Biochemist: What is the target?

Structural biologist: A DUF2867 domain-containing protein from Pseudomonadota, possibly just one domain of it. The site is largely hydrophobic, formed by helices carrying L62, L69, F73, Y151 and F158, along with nearby strands and loops. The structures are predictions, and every verdict on binding is computed from their interfaces rather than measured.

Biochemist: The target sequence is: MSLGQVQAAAVSLPDDSRLRNVFSTTDLVDAFALELPEGASCDAGVLARFVFERLPPWMLKLMRLRDALVGVFGLKTVKRLDDELARGQHPRIAVFKVYEESGREVVFGENDKHLDVRFSVLCGEDRTSRGGRRLVLATAVQCHNRLGRFYLACIAPFHRLIVRSCLASAARRGWPRAQPLESASAA

The starting design, a 69-residue helical minibinder, is: SLLERFRRSPLYERIRRAYEEAGGEEARELMRLMDEAYERLERKIPGDLSEEEVERFFVEFHARAFFFF

Predicted starting complex, target first:
Amino acid sequence: MSLGQVQAAAVSLPDDSRLRNVFSTTDLVDAFALELPEGASCDAGVLARFVFERLPPWMLKLMRLRDALVGVFGLKTVKRLDDELARGQHPRIAVFKVYEESGREVVFGENDKHLDVRFSVLCGEDRTSRGGRRLVLATAVQCHNRLGRFYLACIAPFHRLIVRSCLASAARRGWPRAQPLESASAA
Amino acid sequence: SLLERFRRSPLYERIRRAYEEAGGEEARELMRLMDEAYERLERKIPGDLSEEEVERFFVEFHARAFFFF
Repeated sequence: MSLGQVQAAAVSLPDDSRLRNVFSTTDLVDAFALELPEGASCDAGVLARFVFERLPPWMLKLMRLRDALVGVFGLKTVKRLDDELARGQHPRIAVFKVYEESGREVVFGENDKHLDVRFSVLCGEDRTSRGGRRLVLATAVQCHNRLGRFYLACIAPFHRLIVRSCLASAARRGWPRAQPLESASAA
Repeated sequence: SLLERFRRSPLYERIRRAYEEAGGEEARELMRLMDEAYERLERKIPGDLSEEEVERFFVEFHARAFFFF
């Protein structure tokens, strides 16, 4: 698959991720990692915004279809989600509310009547590449009902493809560079 | 079945065309995954869902698929 030349590897959720504590039970948890090149930012908020706020063009086209469809059926559009976050003055990444943020990890997500989702972006040491840094994008889902669990089963392959494609797209564009204060902190 | 009618509906056809027009390897793979998911749903839909409920399910499926689920 030519698109997957720079591919995130599936990994276990890091033991120190705050994503482990967001739900009492989880119906899905997964994580994908990429090695960060020398000089790249390791600020979790910077990295998360780079991935989630700079989507590839084919994804943007399909997001427009999504909005047209959900507007007909009274579900939240991207614009309505964005307006709600602006009114509440919550920190956000794309249309998602930020629940927790540190220099190394940010947790953000959305709630819905069938399922809740939390994403985590974590930057830390890459144990397989001594001295290197890696980005881990993880996802946890808690379903509220049987229909939510069925939706999750159907969308899980979509989720995996989309996450890996967005990470690969970000890597091809080049990760943001570390700033002088950030580099001193990360060292 | 109601799912067979949905798959022939203008709504489903609009979805299929949008994926084809977006183009590229990612959109094609997502389309294959969508068709697979619809076939799984077609086998498992309770017989008491209305056509509107089936259409709503597919729209909600799309909405959730594009928010990194």

Each variant is compared with the template, the best design so far. What does A65R do?

Structural biologist: It is predicted to bind far more weakly. The binder's A65, in helix 4, lies against the target's F158. The variant cannot be placed reliably, but a long, charged side chain probably fits badly where a methyl group meets an aromatic ring.

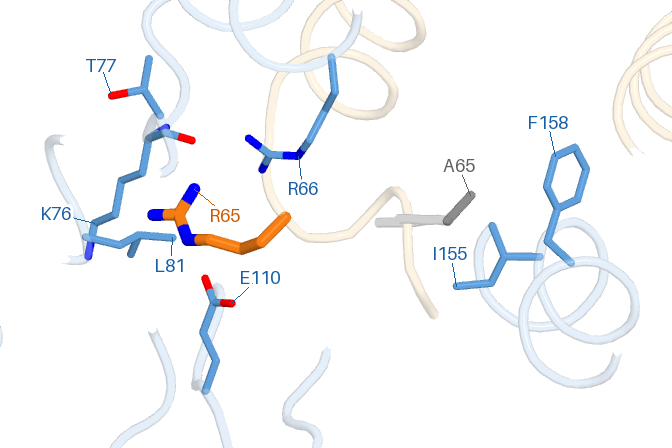
A65R, laid onto the earlier design's pose near target I155 and F158, with the old side chain gray, the new one orange and target residues blue. Dashes in these pictures mark polar contacts in a single prediction; some don't hold up in repeat predictions, and the text doesn't count them.

Biochemist: How about E25S+L30Y, in helix 3?

Structural biologist: That scores below the template. The binder's E25 only grazes the target, whereas its L30 nestles among target W58, F158 and L161. Tyrosine might crowd that patch, but the variant's pose is uncertain and neither substitution is isolated.

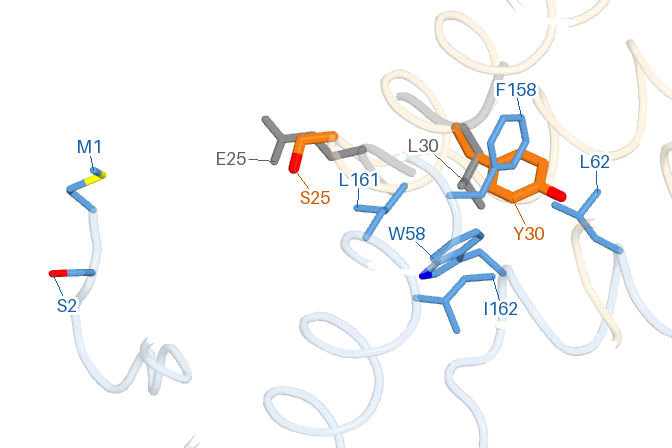
E25S+L30Y, with target W58, F158 and L161.

Biochemist: And I45L+D48S?

Structural biologist: It ranks better and becomes the template. Both positions lie in the loop between helices 3 and 4, and neither touches the target consistently, before or after. Elsewhere, the binder's R40 reaches target C154 while a few other contacts disappear. The contacts don't explain the gain.

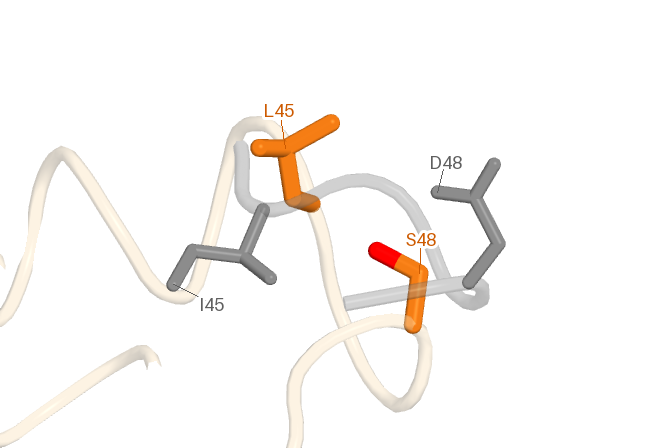
I45L+D48S, with no target residue close enough to be drawn.

Biochemist: What happens with F66R?

Structural biologist: It is computed to be highly unfavorable. The binder's F66, in the tail after helix 4, sits among target M59, L62, M63, F158 and I162. Arginine gives up those hydrophobic contacts and comes close to the target's own R66, so charge repulsion probably adds to the loss.

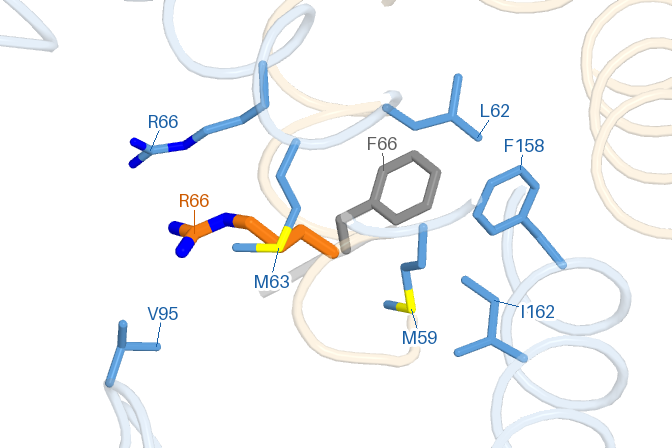
F66R, with target L62, M63, R66, F158 and I162.

Biochemist: What about F61L, in helix 4?

Structural biologist: This variant is predicted to bind more tightly, so it is the new template. Phenylalanine touches target C154, I155 and F158; leucine keeps the first two and trades F158 for Y151. The binder's F68 also picks up target V141 and L152. A smaller hydrophobic side chain may let the helix and tail settle more comfortably.

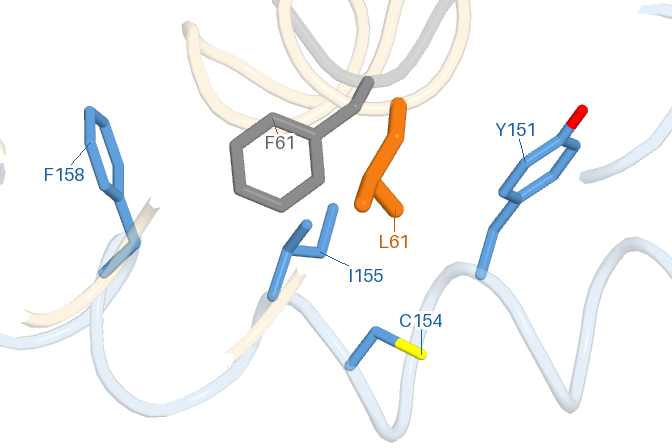
F61L, with target Y151, C154, I155 and F158.

Biochemist: How does A37Y+R64W fare?

Structural biologist: It scores far below the template. In helix 3, the new tyrosine keeps alanine's contact with target C154, reaches P157 and hydrogen-bonds to the backbone of A153. In helix 4, tryptophan touches more of the target than the binder's R64 does, but forfeits its salt bridge to target D112. That loss or the added bulk could be responsible; the pair doesn't separate them.

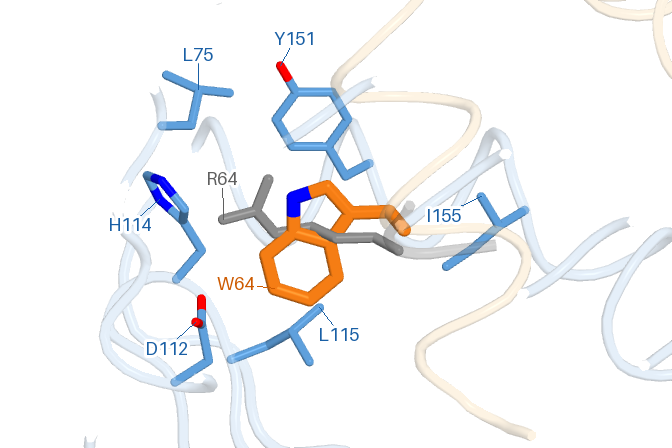
R64W, with target D112, H114, L115, Y151 and I155.

Biochemist: And A65L?

Structural biologist: It ranks much worse. In the template, the binder's A65 touches target I155 and F158, while leucine meets only F158. Since arginine and leucine both do badly here, the likely constraint is space, whether the side chain is charged or hydrophobic.

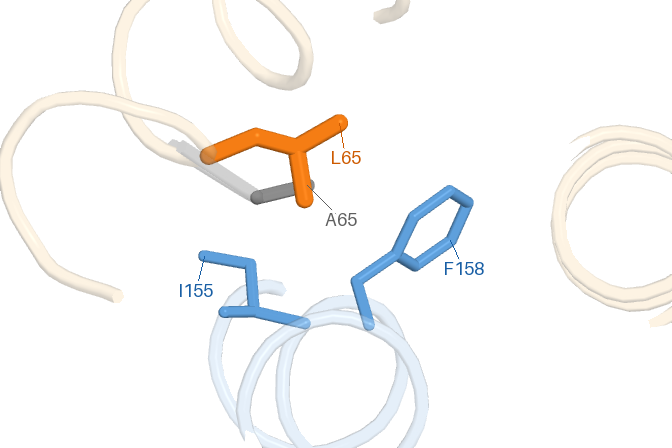
A65L, with target I155 and F158.

Biochemist: What comes of R14H+E55Q?

Structural biologist: Binding is predicted to be weaker. The binder's R14, in helix 2, rests on target L65, which histidine scarcely reaches. In helix 4, position 55 only brushes target F73 as either glutamate or glutamine. Losing arginine's long aliphatic stretch may matter, though either substitution could carry the cost.

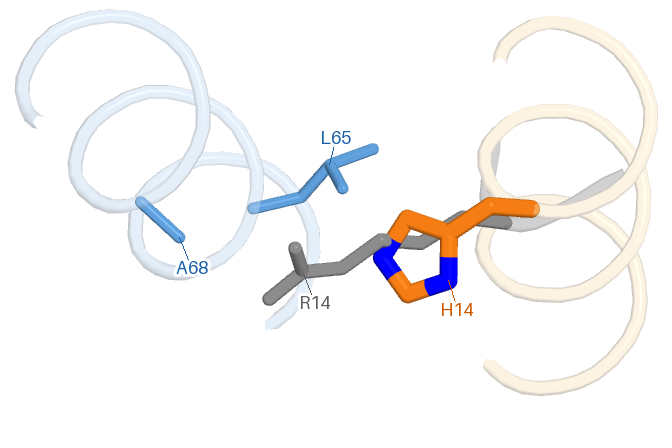
R14H, with target L65 and A68.

Biochemist: What does L11I do in helix 2?

Structural biologist: It is predicted to be advantageous and joins the template. Leucine touches target L69; isoleucine keeps that and adds F73, so its branching seems to suit this hydrophobic surface. Farther away, the binder's R40 gains a hydrogen bond to the backbone of target C154, and its E60 gains one to target H114.

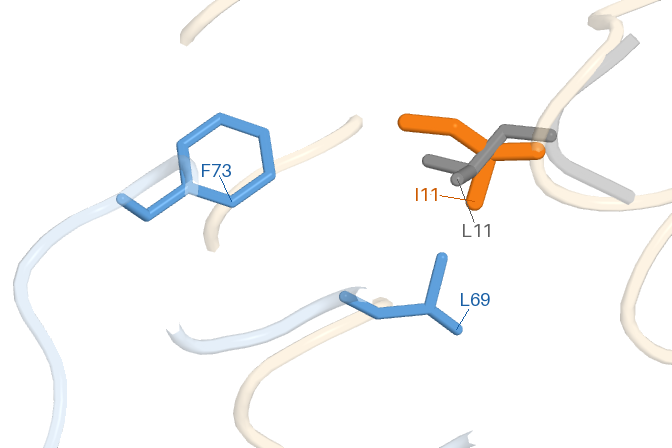
L11I, with target L69 and F73.

Biochemist: How about L30E?

Structural biologist: The prediction is for far weaker binding. The binder's L30 now contacts target W58, F158, L161 and I162. Glutamate keeps all but I162, yet it puts a carboxylate among nonpolar side chains. Shedding water without finding a compensating charge is probably expensive.

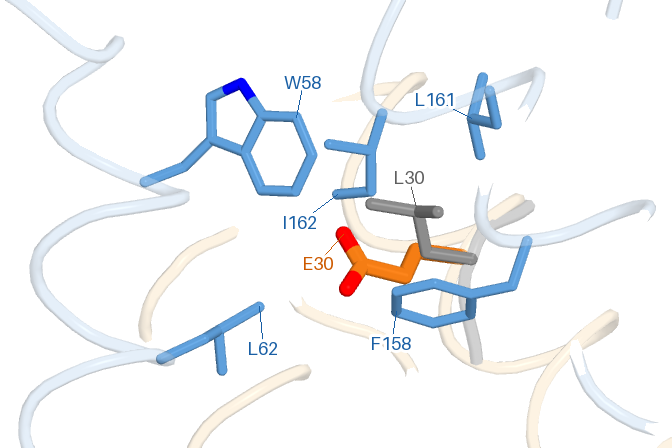
L30E, with target W58, F158, L161 and I162.

Biochemist: And E55P?

Structural biologist: That ranks far worse. Proline makes fuller contact with target F73 than glutamate does, but it lacks the backbone NH used in helical hydrogen bonding. It plausibly distorts helix 4, which carries much of the interface.

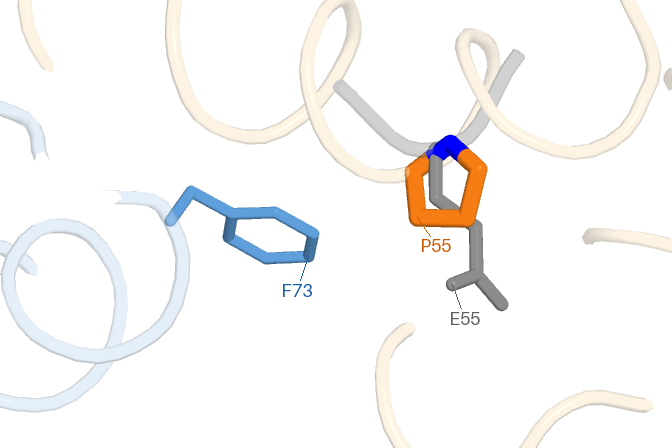
E55P, with target F73.

Biochemist: What is the effect of L33A?

Structural biologist: It is predicted to be tolerated, scoring about level with the template, which stays unchanged. In helix 3, leucine touches target P157, F158 and L161, and alanine retains only F158. Those lost contacts may be worth little, or a new salt bridge between the binder's E26 and target R172 may offset them.

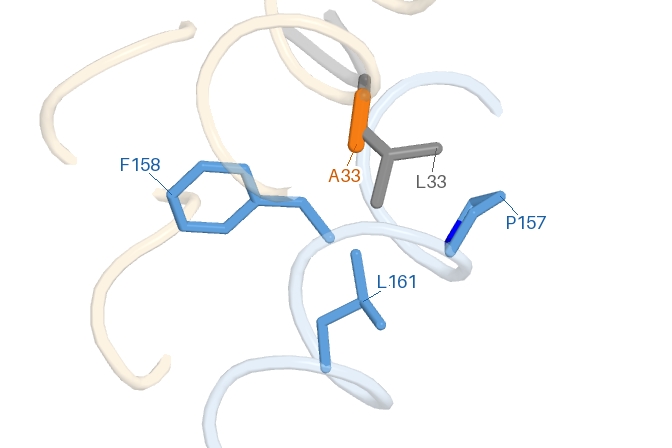
L33A, with target P157, F158 and L161.

Biochemist: And its neighbor, with M34F?

Structural biologist: That is computed to be very unfavorable. Both side chains touch target F158, so the ring gains no new partner, while the binder's Y19 loses F158 and its L33 loses target L161. A rigid ring may disturb packing that flexible methionine accommodates.

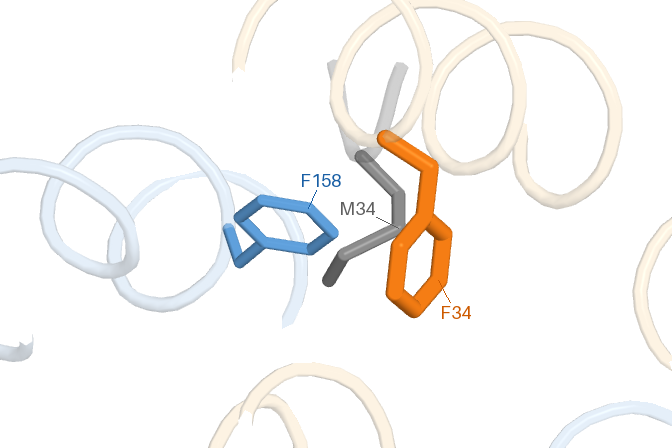
M34F, with target F158.

Biochemist: What about R56L, in helix 4?

Structural biologist: It falls far below the template in score. Arginine and leucine both lie against target F73. The binder's V59 loses target V70, and its E60 loses the hydrogen bond to target H114. Arginine may suit the aromatic ring better, but the contacts don't clearly account for so large a drop.

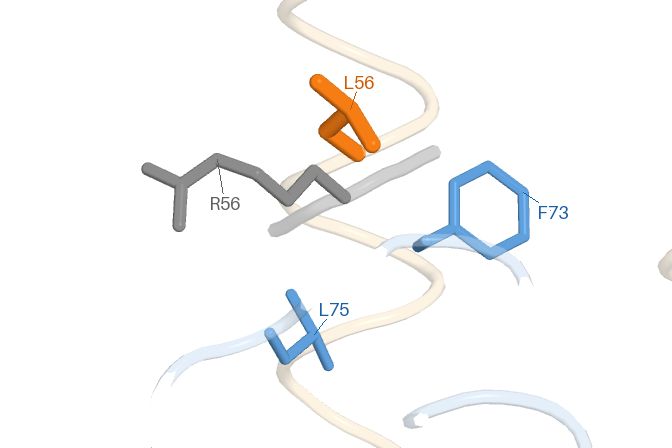
R56L, with target F73 and L75.

Biochemist: How does F67R do?

Structural biologist: It is predicted to bind more weakly. The binder's F67, in the tail, occupies a pocket of target F52, L55, M63, F96, F119 and I162. Arginine instead touches target L81 and forms a salt bridge with E110, while approaching the positively charged R66. The new ion pair apparently cannot repay the lost hydrophobic burial and that repulsion.

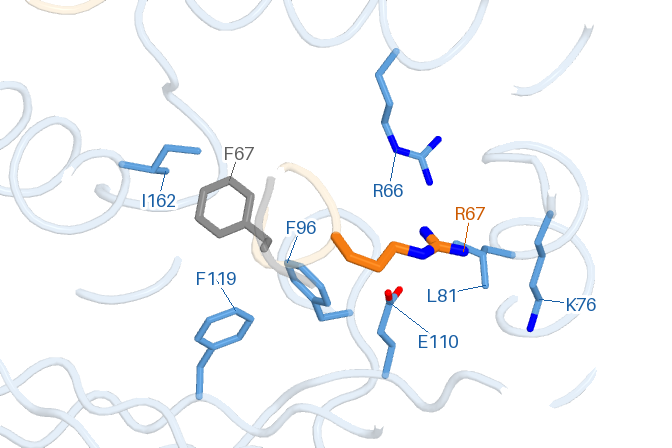
F67R, with target F52, R66, L81, F96, E110 and F119.

Biochemist: And E60S?

Structural biologist: The variant ranks worse. From helix 4, the binder's E60 hydrogen-bonds to target H114 and Y151 and lies against L75. Serine keeps only a nonpolar contact with Y151, and is probably too short to reach either hydrogen-bonding partner.

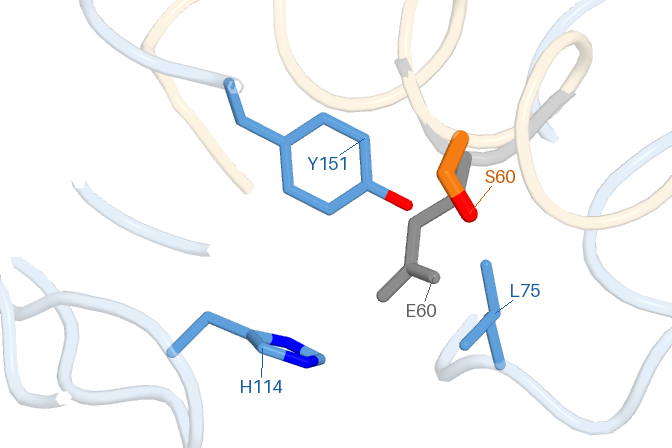
E60S, with target L75, H114 and Y151.

Biochemist: What does L61Y give?

Structural biologist: A substitution predicted to be severely damaging. Tyrosine loses target Y151 and touches C154, I155 and F158, as the original phenylalanine does, while the binder's M34 loses target F158. Leucine outranks both aromatic residues, which suggests that a ring is too bulky here; burying a hydroxyl may add a penalty.

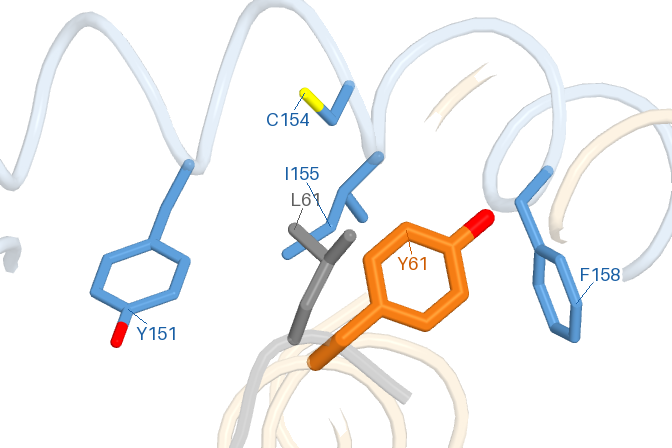
L61Y, with target Y151, C154, I155 and F158.

Biochemist: And R14Y?

Structural biologist: It scores below the template. Tyrosine keeps arginine's contact with target L65 and adds A68, but the binder's E26 loses a hydrogen bond to target S165. Both variants that put a ring at position 14 rank worse, hinting at a preference for arginine's flexibility or charge, though the local contacts don't settle it.

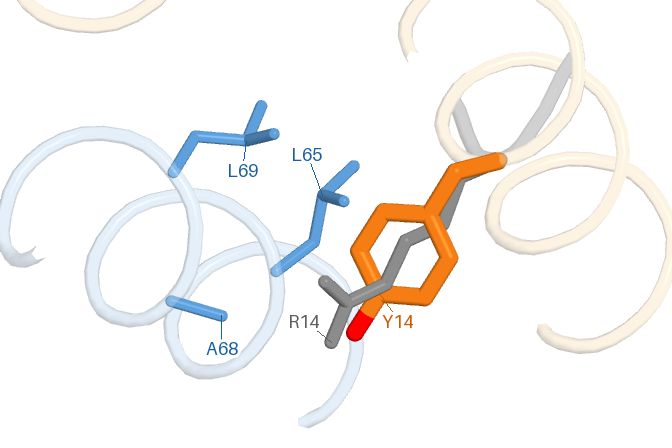
R14Y, with target L65, A68 and L69.

Biochemist: Which design is best overall?

Structural biologist: The one carrying L11I+I45L+D48S+F61L. It ranks far better than the starting design, and its interface is predicted with confidence. Its sequence is: SLLERFRRSPIYERIRRAYEEAGGEEARELMRLMDEAYERLERKLPGSLSEEEVERFFVELHARAFFFF

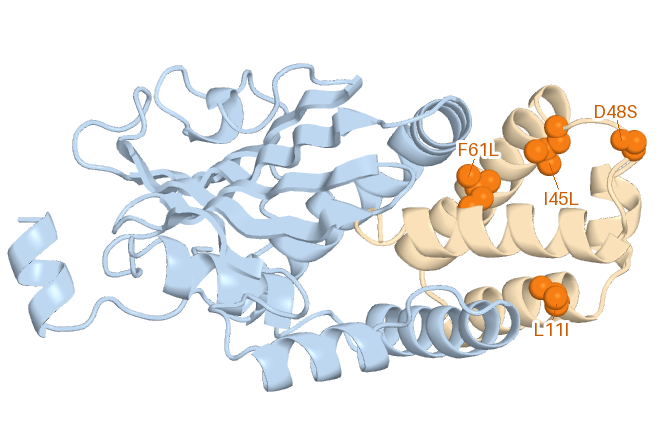
The final complex, with the target pale blue, the binder pale orange and the side chains that differ from the start as orange spheres.

Biochemist: So what does this target want from a binder?

Structural biologist: The predictions favor a hydrophobic interface with closely fitted side chains. The binder's phenylalanine tail, F66 to F69, fills nonpolar pockets, and arginine is unfavorable at both 66 and 67, near the target's R66. Around target I155 and F158, size seems decisive: the preferred binder residues are alanine at 65, leucine at 61 and 30, and methionine at 34, while 33 tolerates alanine. Isoleucine at binder position 11 suits target L69 and F73.

Among polar residues, the predictions favor the binder's E60, which hydrogen-bonds to target H114 and Y151, and arginine at 14 and 56. Its R64, paired with target D112, looks worth keeping, although it is never changed alone. They disfavor a charge in the hydrophobic patch around binder position 30, proline at 55 in helix 4, and extra bulk at 34, 61 or 65.